The target was a restriction endonuclease from Candidatus Tokpelaia sp.

Target sequence: MPAALDIAHNNILPWCASAGFAFGLSCFFTKRRKMAKIPDLTIMKSNHGKSFAFPDIIETIYDRKVIKFSNPSLLLQLKSAANNTISIINSLPGWTGRVNEFGNYVEIKFAEECLKLGLKYTSPKTTKGGIRATGYPDGFIDDAYPCYVEIKTYADGSENSSFRSFYFSPSASPKITQDASHLLVGFATTKTARLVSGKAHFTDMFLKQVKLKLEFQQNNKHIYNPAQLLQGQL

Starting nanobody, numbered sequentially along the chain: EVQLVESGGGLVQPGGSLRLSCTASGMTGSLLGMGWYRQAPGNQRELAATILSDGTAYYADSVKGRFTISRDKNTVYLQMNSLKPEDTAVYYCHLFLLLGGKVLELYWGQGTQVTVSS

In silico complex, binder last:
Amino acid sequence: MPAALDIAHNNILPWCASAGFAFGLSCFFTKRRKMAKIPDLTIMKSNHGKSFAFPDIIETIYDRKVIKFSNPSLLLQLKSAANNTISIINSLPGWTGRVNEFGNYVEIKFAEECLKLGLKYTSPKTTKGGIRATGYPDGFIDDAYPCYVEIKTYADGSENSSFRSFYFSPSASPKITQDASHLLVGFATTKTARLVSGKAHFTDMFLKQVKLKLEFQQNNKHIYNPAQLLQGQL
Amino acid sequence: EVQLVESGGGLVQPGGSLRLSCTASGMTGSLLGMGWYRQAPGNQRELAATILSDGTAYYADSVKGRFTISRDKNTVYLQMNSLKPEDTAVYYCHLFLLLGGKVLELYWGQGTQVTVSS
Repeated sequence: MPAALDIAHNNILPWCASAGFAFGLSCFFTKRRKMAKIPDLTIMKSNHGKSFAFPDIIETIYDRKVIKFSNPSLLLQLKSAANNTISIINSLPGWTGRVNEFGNYVEIKFAEECLKLGLKYTSPKTTKGGIRATGYPDGFIDDAYPCYVEIKTYADGSENSSFRSFYFSPSASPKITQDASHLLVGFATTKTARLVSGKAHFTDMFLKQVKLKLEFQQNNKHIYNPAQLLQGQL
Repeated sequence: EVQLVESGGGLVQPGGSLRLSCTASGMTGSLLGMGWYRQAPGNQRELAATILSDGTAYYADSVKGRFTISRDKNTVYLQMNSLKPEDTAVYYCHLFLLLGGKVLELYWGQGTQVTVSS
């Protein structure tokens, strides 16, 4: 790696643009702070496809501990809320919306059932204080045993499938803002958008293996914009 | 901005009755539920009663048969009959909203004192 791209980036080098380059200094700073070094990319390549324990991922990336779930009374309440959710959804007319919206509908009904039991199930705030509708986790229960909750729906009979059903993309503004337990509540679904009675699965998110899949992405407005090319357009 | 205005608290003798009311304004989402939690000194806030947007009402076991919750638009009422000293608490109106079809938020009133003593 040439020096112009190398170690200087591991430090704030505001002076490296001559003092006379006012706009250049700001641009140079922004460029250097946004671009990763080549050795970092090599390290990322060597980790593609490797698995890490979920608590280690959360602690390493967000500096938050995943606490082993050990609150039997809360678990009984959550199981009751899940069973009630199944009963209520199955007593209503069949779902006619989009398939991806059914999972949101199940979460809303689960949150209502939590409210009936005095559990404060709400959307967690990000580290920046805002609320983000997407991403892990879906919900948070704020009481003496704080608990993040992820709601999943899965096709009945796919419990032992190797198909990916849990997907986690770390964010610079995550919804994980404190040490807490992490639970996943999985509802088995039928082909007619019902829930299977007695099939709400609870997972304490002490997963031994979460596989890292590296992706690089860019949208069309950069790919087809000559200003975004290192070389001229053909 | 969401605002909750509570009224109806006070001092009452055992066996007496009170009626709480709470009016919500400034809502920018779908109402999922309204009702009351209560907090006695030294205790955590607990559910007393809640009514969902479909009119279904739910009660803590300790108040079933004595308390009745009802809703008229954005106002929720709690009729409290056969009051006992253990009903002494600050009663907090709550509002449960669904914002943007996805985000679940709880809002609280400032609380109203209910005191049941001889």

Every structure and binding outcome here was predicted by computation, and none was measured.

The first step was Thr50Met, at a framework threonine that only grazed the target's Leu115. Computationally, this nanobody bound less favorably than the starting design, which was retained. It had no reliably modeled pose, so crowding by the longer methionine was only a possible explanation.

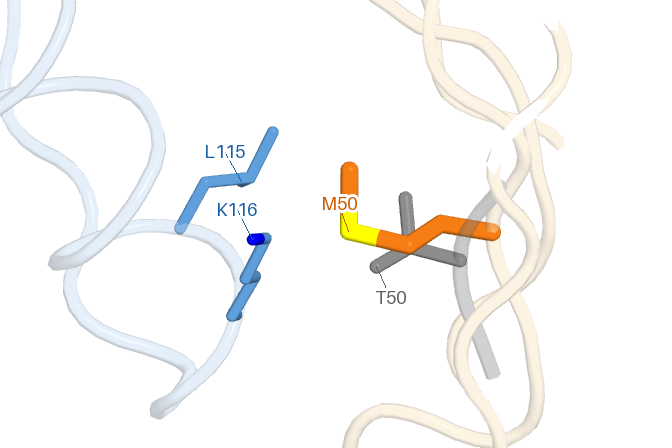
Thr50Met near the target's Leu115 and Lys116, with the old side chain gray, the new one orange and target residues blue. The close-ups each come from a single predicted structure, whose polar contacts are dashed; the text counts only contacts that most of the models share.

Glu105Val changed a CDR3 glutamate that rested against the target's Ile131. Set against the starting design, the variant was a stronger predicted binder and became the best design so far. Valine only brushed the target's Thr122 and Ile131, so added packing did not explain the gain. Removing a charge from beside a hydrophobic side chain may have helped.

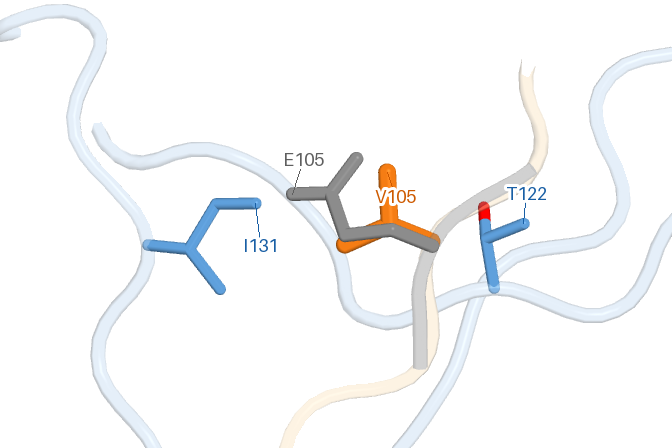
Glu105Val beside the target's Thr122 and Ile131.

Leu52Phe/Val105Ile enlarged both a CDR2 leucine lying against the target's Lys116 and the new valine near its Thr122 and Ile131. Modeling suggested that the pair greatly loosened binding versus the best design so far. No dependable pose emerged. Extra bulk was a plausible cause, but neither swap could be singled out.

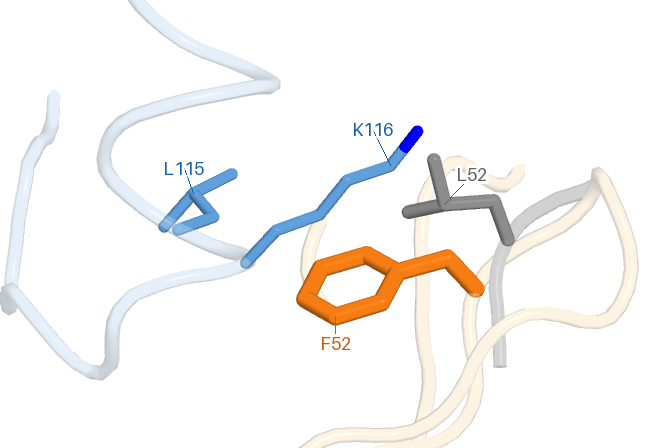
Leu52Phe with the target's Leu115 and Lys116.

Gly33Tyr put an aromatic ring on a CDR1 glycine that had scarcely reached the target's Leu115. With this swap included, the nanobody was expected to fall far short of the best design so far. Its placement was uncertain, though a site occupied by glycine might well have lacked room for a ring.

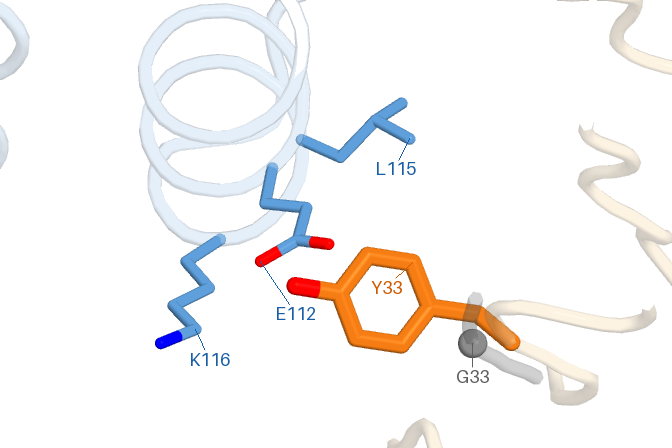
Gly33Tyr with the target's Glu112, Leu115 and Lys116.

Val105Tyr returned to the CDR3 valine in light contact with the target's Thr122 and Ile131. The prediction: a much worse binder than the best design so far. The complex could not be modeled with confidence, but the result suggested that tyrosine was too large for this position.

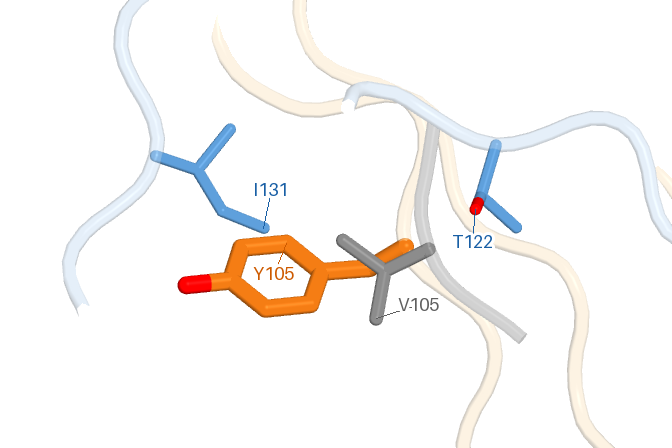
Val105Tyr near the target's Thr122 and Ile131.

Leu32Lys placed a positive charge in CDR1, where leucine had skimmed the target's Glu112. The swap sharply weakened predicted affinity relative to the best design so far and left no trustworthy pose. A nearby opposite charge does not guarantee a useful salt bridge, and the leucine may have been supporting its own loop.

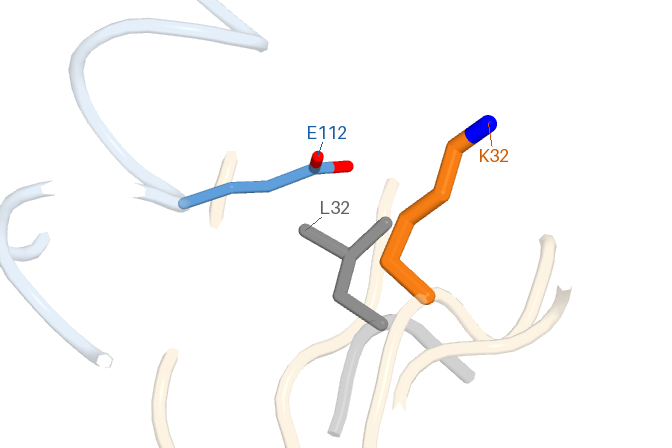
Leu32Lys beside the target's Glu112.

Gly33Leu/Phe96Tyr altered the glycine near the target's Leu115 and a CDR3 phenylalanine that sat against the target's Ala111 and Leu115. In the computation, this nanobody bound far less favorably than the best design so far. With no credible pose and both swaps made together, the cause remained open, since either added bulk near the same target helix.

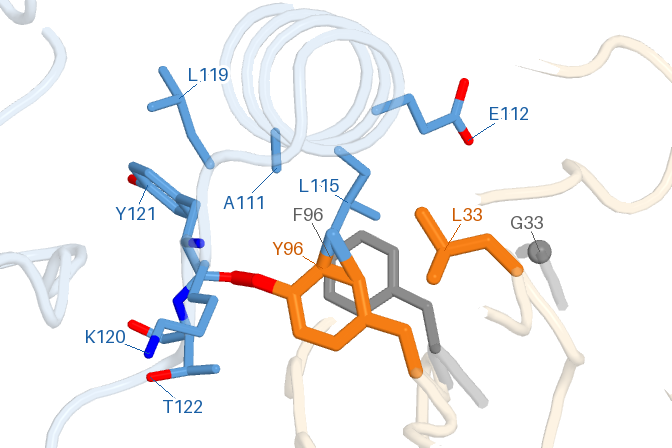
Gly33Leu/Phe96Tyr among target residues including Ala111, Leu115 and Tyr121.

Leu104Ile reshaped a CDR3 residue that touched the target's Ala111, Tyr121 and Thr122 and hydrogen-bonded through its backbone to the target's Ser123. Against the best design so far, the variant was predicted to be a stronger binder, and the swap was carried forward with Glu105Val. Isoleucine traded Ala111 for the target's Ile108 and kept the other interactions.

Elsewhere, the nanobody's Phe96 exchanged the target's Ala111 for Lys120, while its Leu32 and Leu106 settled against the target's Glu112 and Thr122, respectively. Isoleucine branches close to the backbone and favors extended conformations, which may have steadied the pairing with Ser123.

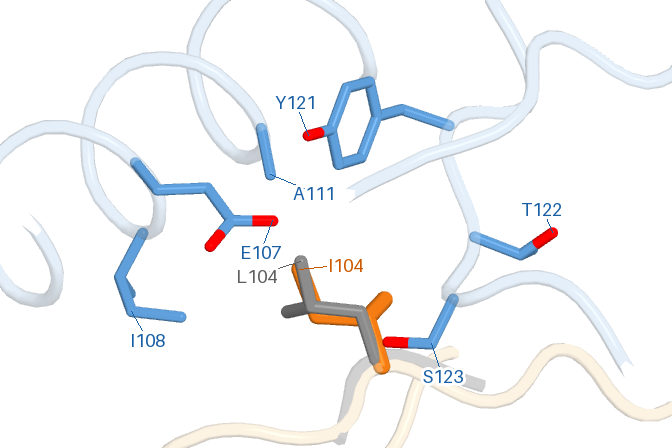
Leu104Ile among target residues including Ile108, Tyr121, Thr122 and Ser123.

Gly33Ala/Phe96Tyr came next. The nanobody's Gly33 now had no consistent target contact, and its Phe96 leaned on the target's Leu115 and Lys120. The modeled complex indicated tighter binding than for the best design so far, and both swaps were kept.

The new tyrosine stayed on Leu115 and hydrogen-bonded to the backbone of the target's Tyr121, while the alanine lightly met Leu115. The nanobody's Tyr37, Leu47 and Thr50 also closed around that leucine, although its Leu32, Leu52 and Ile104 lost their respective contacts with the target's Glu112, Lys116 and Ile108. The hydrogen bond and the snugger hydrophobic cluster probably outweighed those losses, but neither swap could take sole credit. In hindsight, leucine at position 33 looked the likelier problem in the earlier pair.

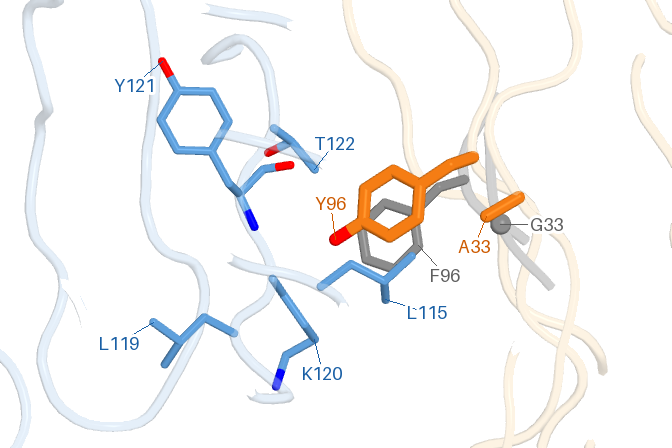
Gly33Ala/Phe96Tyr with target residues including Leu115, Lys120 and Tyr121.

Tyr96Thr/Leu98Val shrank that tyrosine, which engaged the target's Leu115 and Tyr121, and a CDR3 leucine resting on the target's Ile108. Carrying these swaps, the nanobody was expected to underperform the best design so far. The smaller residues still reached Leu115 and Ile108, but the hydrogen bond disappeared. The nanobody's Tyr37, Leu47 and Thr50 came away from Leu115, and new contacts from its Leu32 to the target's Glu112 and Leu115 apparently did not compensate.

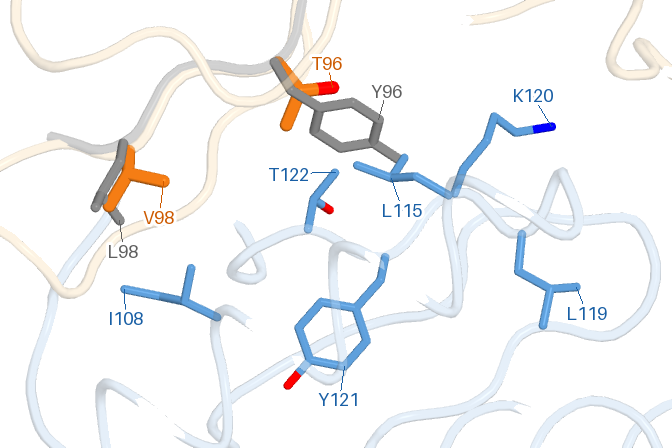
Tyr96Thr/Leu98Val with target residues including Ile108, Leu115 and Tyr121.

His94Tyr replaced a histidine at the base of CDR3 that made faint contact with the target's Leu115. The computed result: a far worse binder than the best design so far. Tyrosine pressed against Leu115, but the nanobody's Tyr37, Leu47 and Thr50 all lost hold of it. The larger ring seemed to gain its own contact by displacing a more valuable cluster.

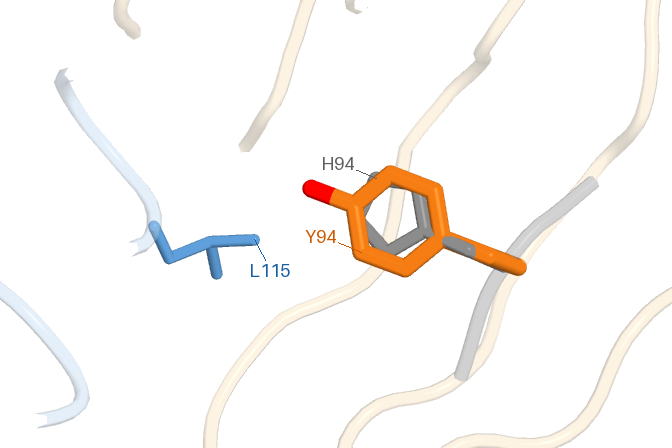
His94Tyr next to the target's Leu115.

Leu98Glu introduced a negative charge where CDR3 met the target's Ile108. This greatly reduced modeled affinity compared with the best design so far. Glutamate still lay against Ile108, and the nanobody's Tyr96 gained contacts with the target's Ala111 and Tyr121, although its Leu47 left the target's Leu115. Drawing a carboxylate out of water onto a hydrophobic surface probably cost more than the new contacts returned.

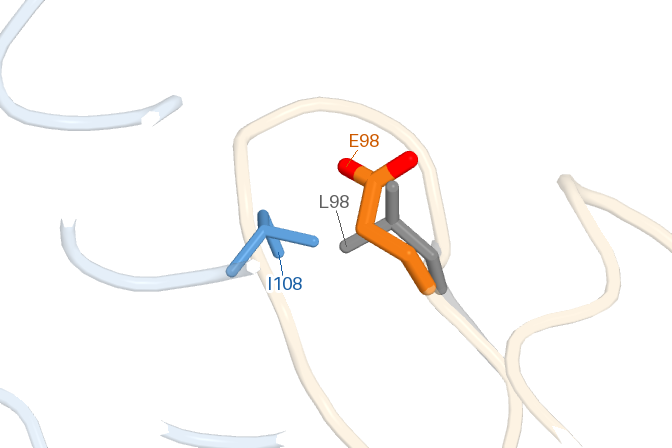
Leu98Glu beside the target's Ile108.

Leu98Trp tried a large aromatic in place of the same leucine on the target's Ile108. By computation, this nanobody bound much less favorably than the best design so far. Tryptophan kept that contact, but the nanobody's Lys102 lost its salt bridge to the target's Glu107 and its contact with Ala133, turning to the target's Ser123 and Asp138. The nanobody's Leu47 again left the target's Leu115. The bulky ring likely disturbed the seating of CDR3.

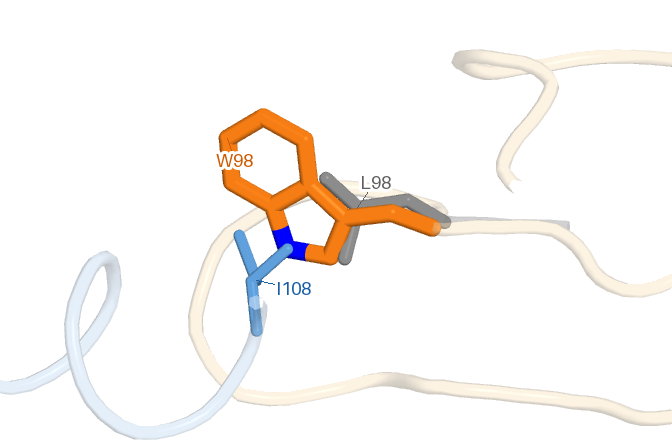
Leu98Trp beside the target's Ile108.

Ala33Asp/Thr50Pro changed the CDR1 alanine that grazed the target's Leu115 and the framework threonine that sat against it. Next to the best design so far, the variant was a far weaker predicted binder, with no reliable pose. Aspartate could have brought charge into a hydrophobic cluster, and proline could have distorted a framework strand, but their effects were inseparable.

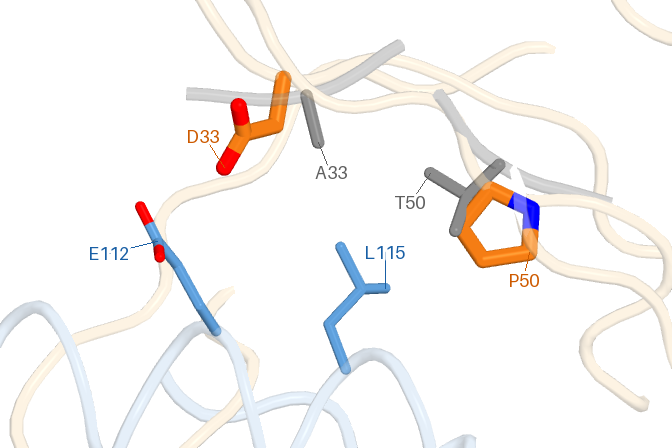
Ala33Asp/Thr50Pro laid onto the earlier design's pose, near the target's Glu112 and Leu115.

Leu106Trp enlarged a CDR3 leucine that lay along the target's Lys120 and Thr122. The model suggested that binding was essentially unchanged from the best design so far, so leucine stayed. Tryptophan kept Lys120 and reached the target's Leu115 in place of Thr122. The nanobody's Tyr96 and Ile104 gained contacts, while its Tyr37 and Leu47 slipped off Leu115, so gains and losses may have canceled.

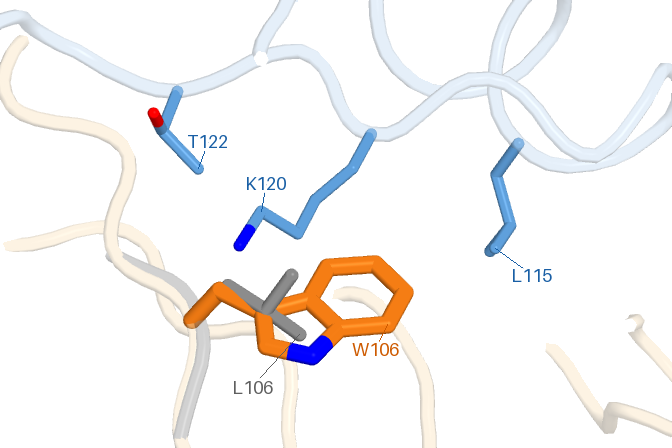
Leu106Trp with the target's Leu115, Lys120 and Thr122.

Thr50Tyr revisited the framework threonine touching the target's Leu115. With tyrosine there, the nanobody was expected to trail the best design so far by a wide margin. The ring contacted the target's Leu115 and Lys116 and hydrogen-bonded to the latter's backbone. However, the nanobody's Tyr37 lost its hydrogen bond to the target's Gly118, and its Leu47 lost Leu115. As perhaps with methionine, a larger residue appeared to push its neighbors out of place.

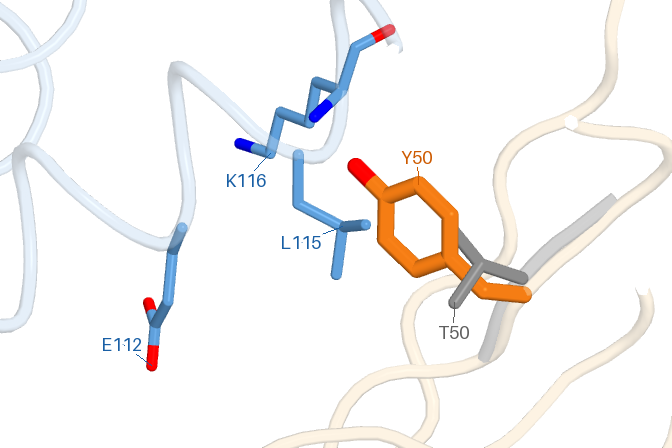
Thr50Tyr near the target's Glu112, Leu115 and Lys116.

Tyr96Asp/Lys102Arg altered CDR3, where the tyrosine engaged the target's Leu115 and Tyr121. The lysine touched the target's Asn104 and Ala133 and formed salt bridges with its Glu107 and Asp138. The prediction: a much worse binder than the best design so far. No convincing pose was found. Arginine preserved the positive charge, making aspartate the likelier cause, though neither swap was tested alone.

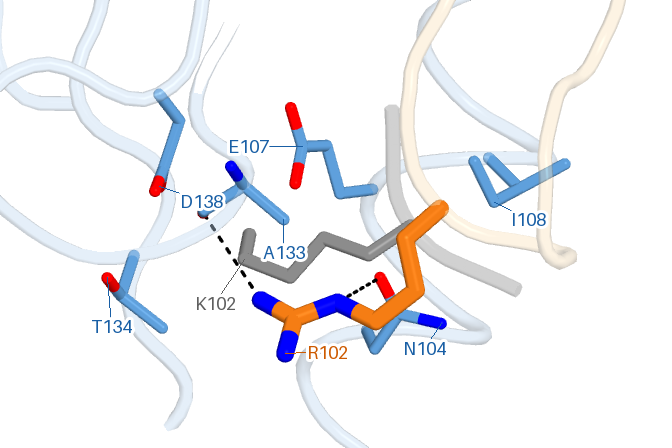
Lys102Arg among target residues including Asn104, Glu107, Ala133 and Asp138.

The best design overall carried Gly33Ala/Phe96Tyr/Leu104Ile/Glu105Val. It was predicted to bind far better than the starting nanobody, with a confidently modeled interface.

Final sequence: EVQLVESGGGLVQPGGSLRLSCTASGMTGSLLAMGWYRQAPGNQRELAATILSDGTAYYADSVKGRFTISRDKNTVYLQMNSLKPEDTAVYYCHLYLLLGGKVIVLYWGQGTQVTVSS

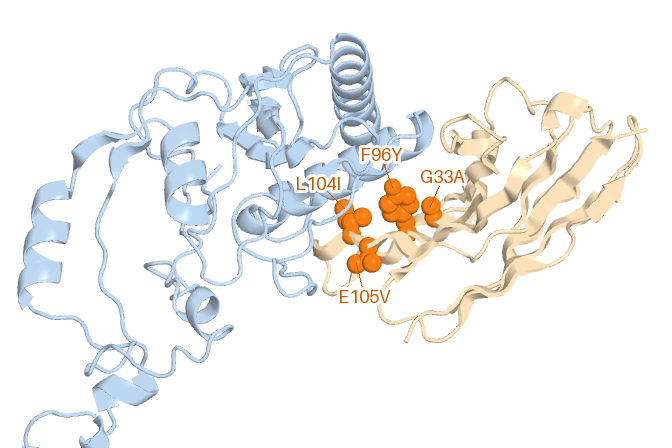
The whole final complex, with the target pale blue, the nanobody pale orange and side chains that differ from the start as orange spheres.

The predictions favored a nanobody that surrounded the target's helical Leu115 with Tyr37, Leu47, Thr50 and Tyr96. Both tyrosines combined hydrophobic packing with hydrogen bonds to the target backbone, at Gly118 and Tyr121. This arrangement fared best with compact nanobody residues at 33 and 50, alanine and threonine, and with histidine retained at 94. Around it, the nanobody's Tyr58 lay against the target's Lys116, and its Leu106 and Trp108 against the target's Lys120.

Along CDR3, the models favored a medium-sized hydrophobic residue at 98 for the target's Ile108, and isoleucine at 104 with its backbone paired to the target's Ser123. Valines at 103 and 105 met the target's Ile131, and the positive lysine at 102 bridged the target's Glu107 and Asp138.

The predictions argued against large side chains at nanobody positions 33, 50, 94, 98 and 105, and against lysine at 32 or glutamate at 98 and 105. Position 106 tolerated extra bulk without benefit. Above all, they favored preserving the shared grip on the target's Leu115, since no swap that gained contacts while loosening it improved predicted binding.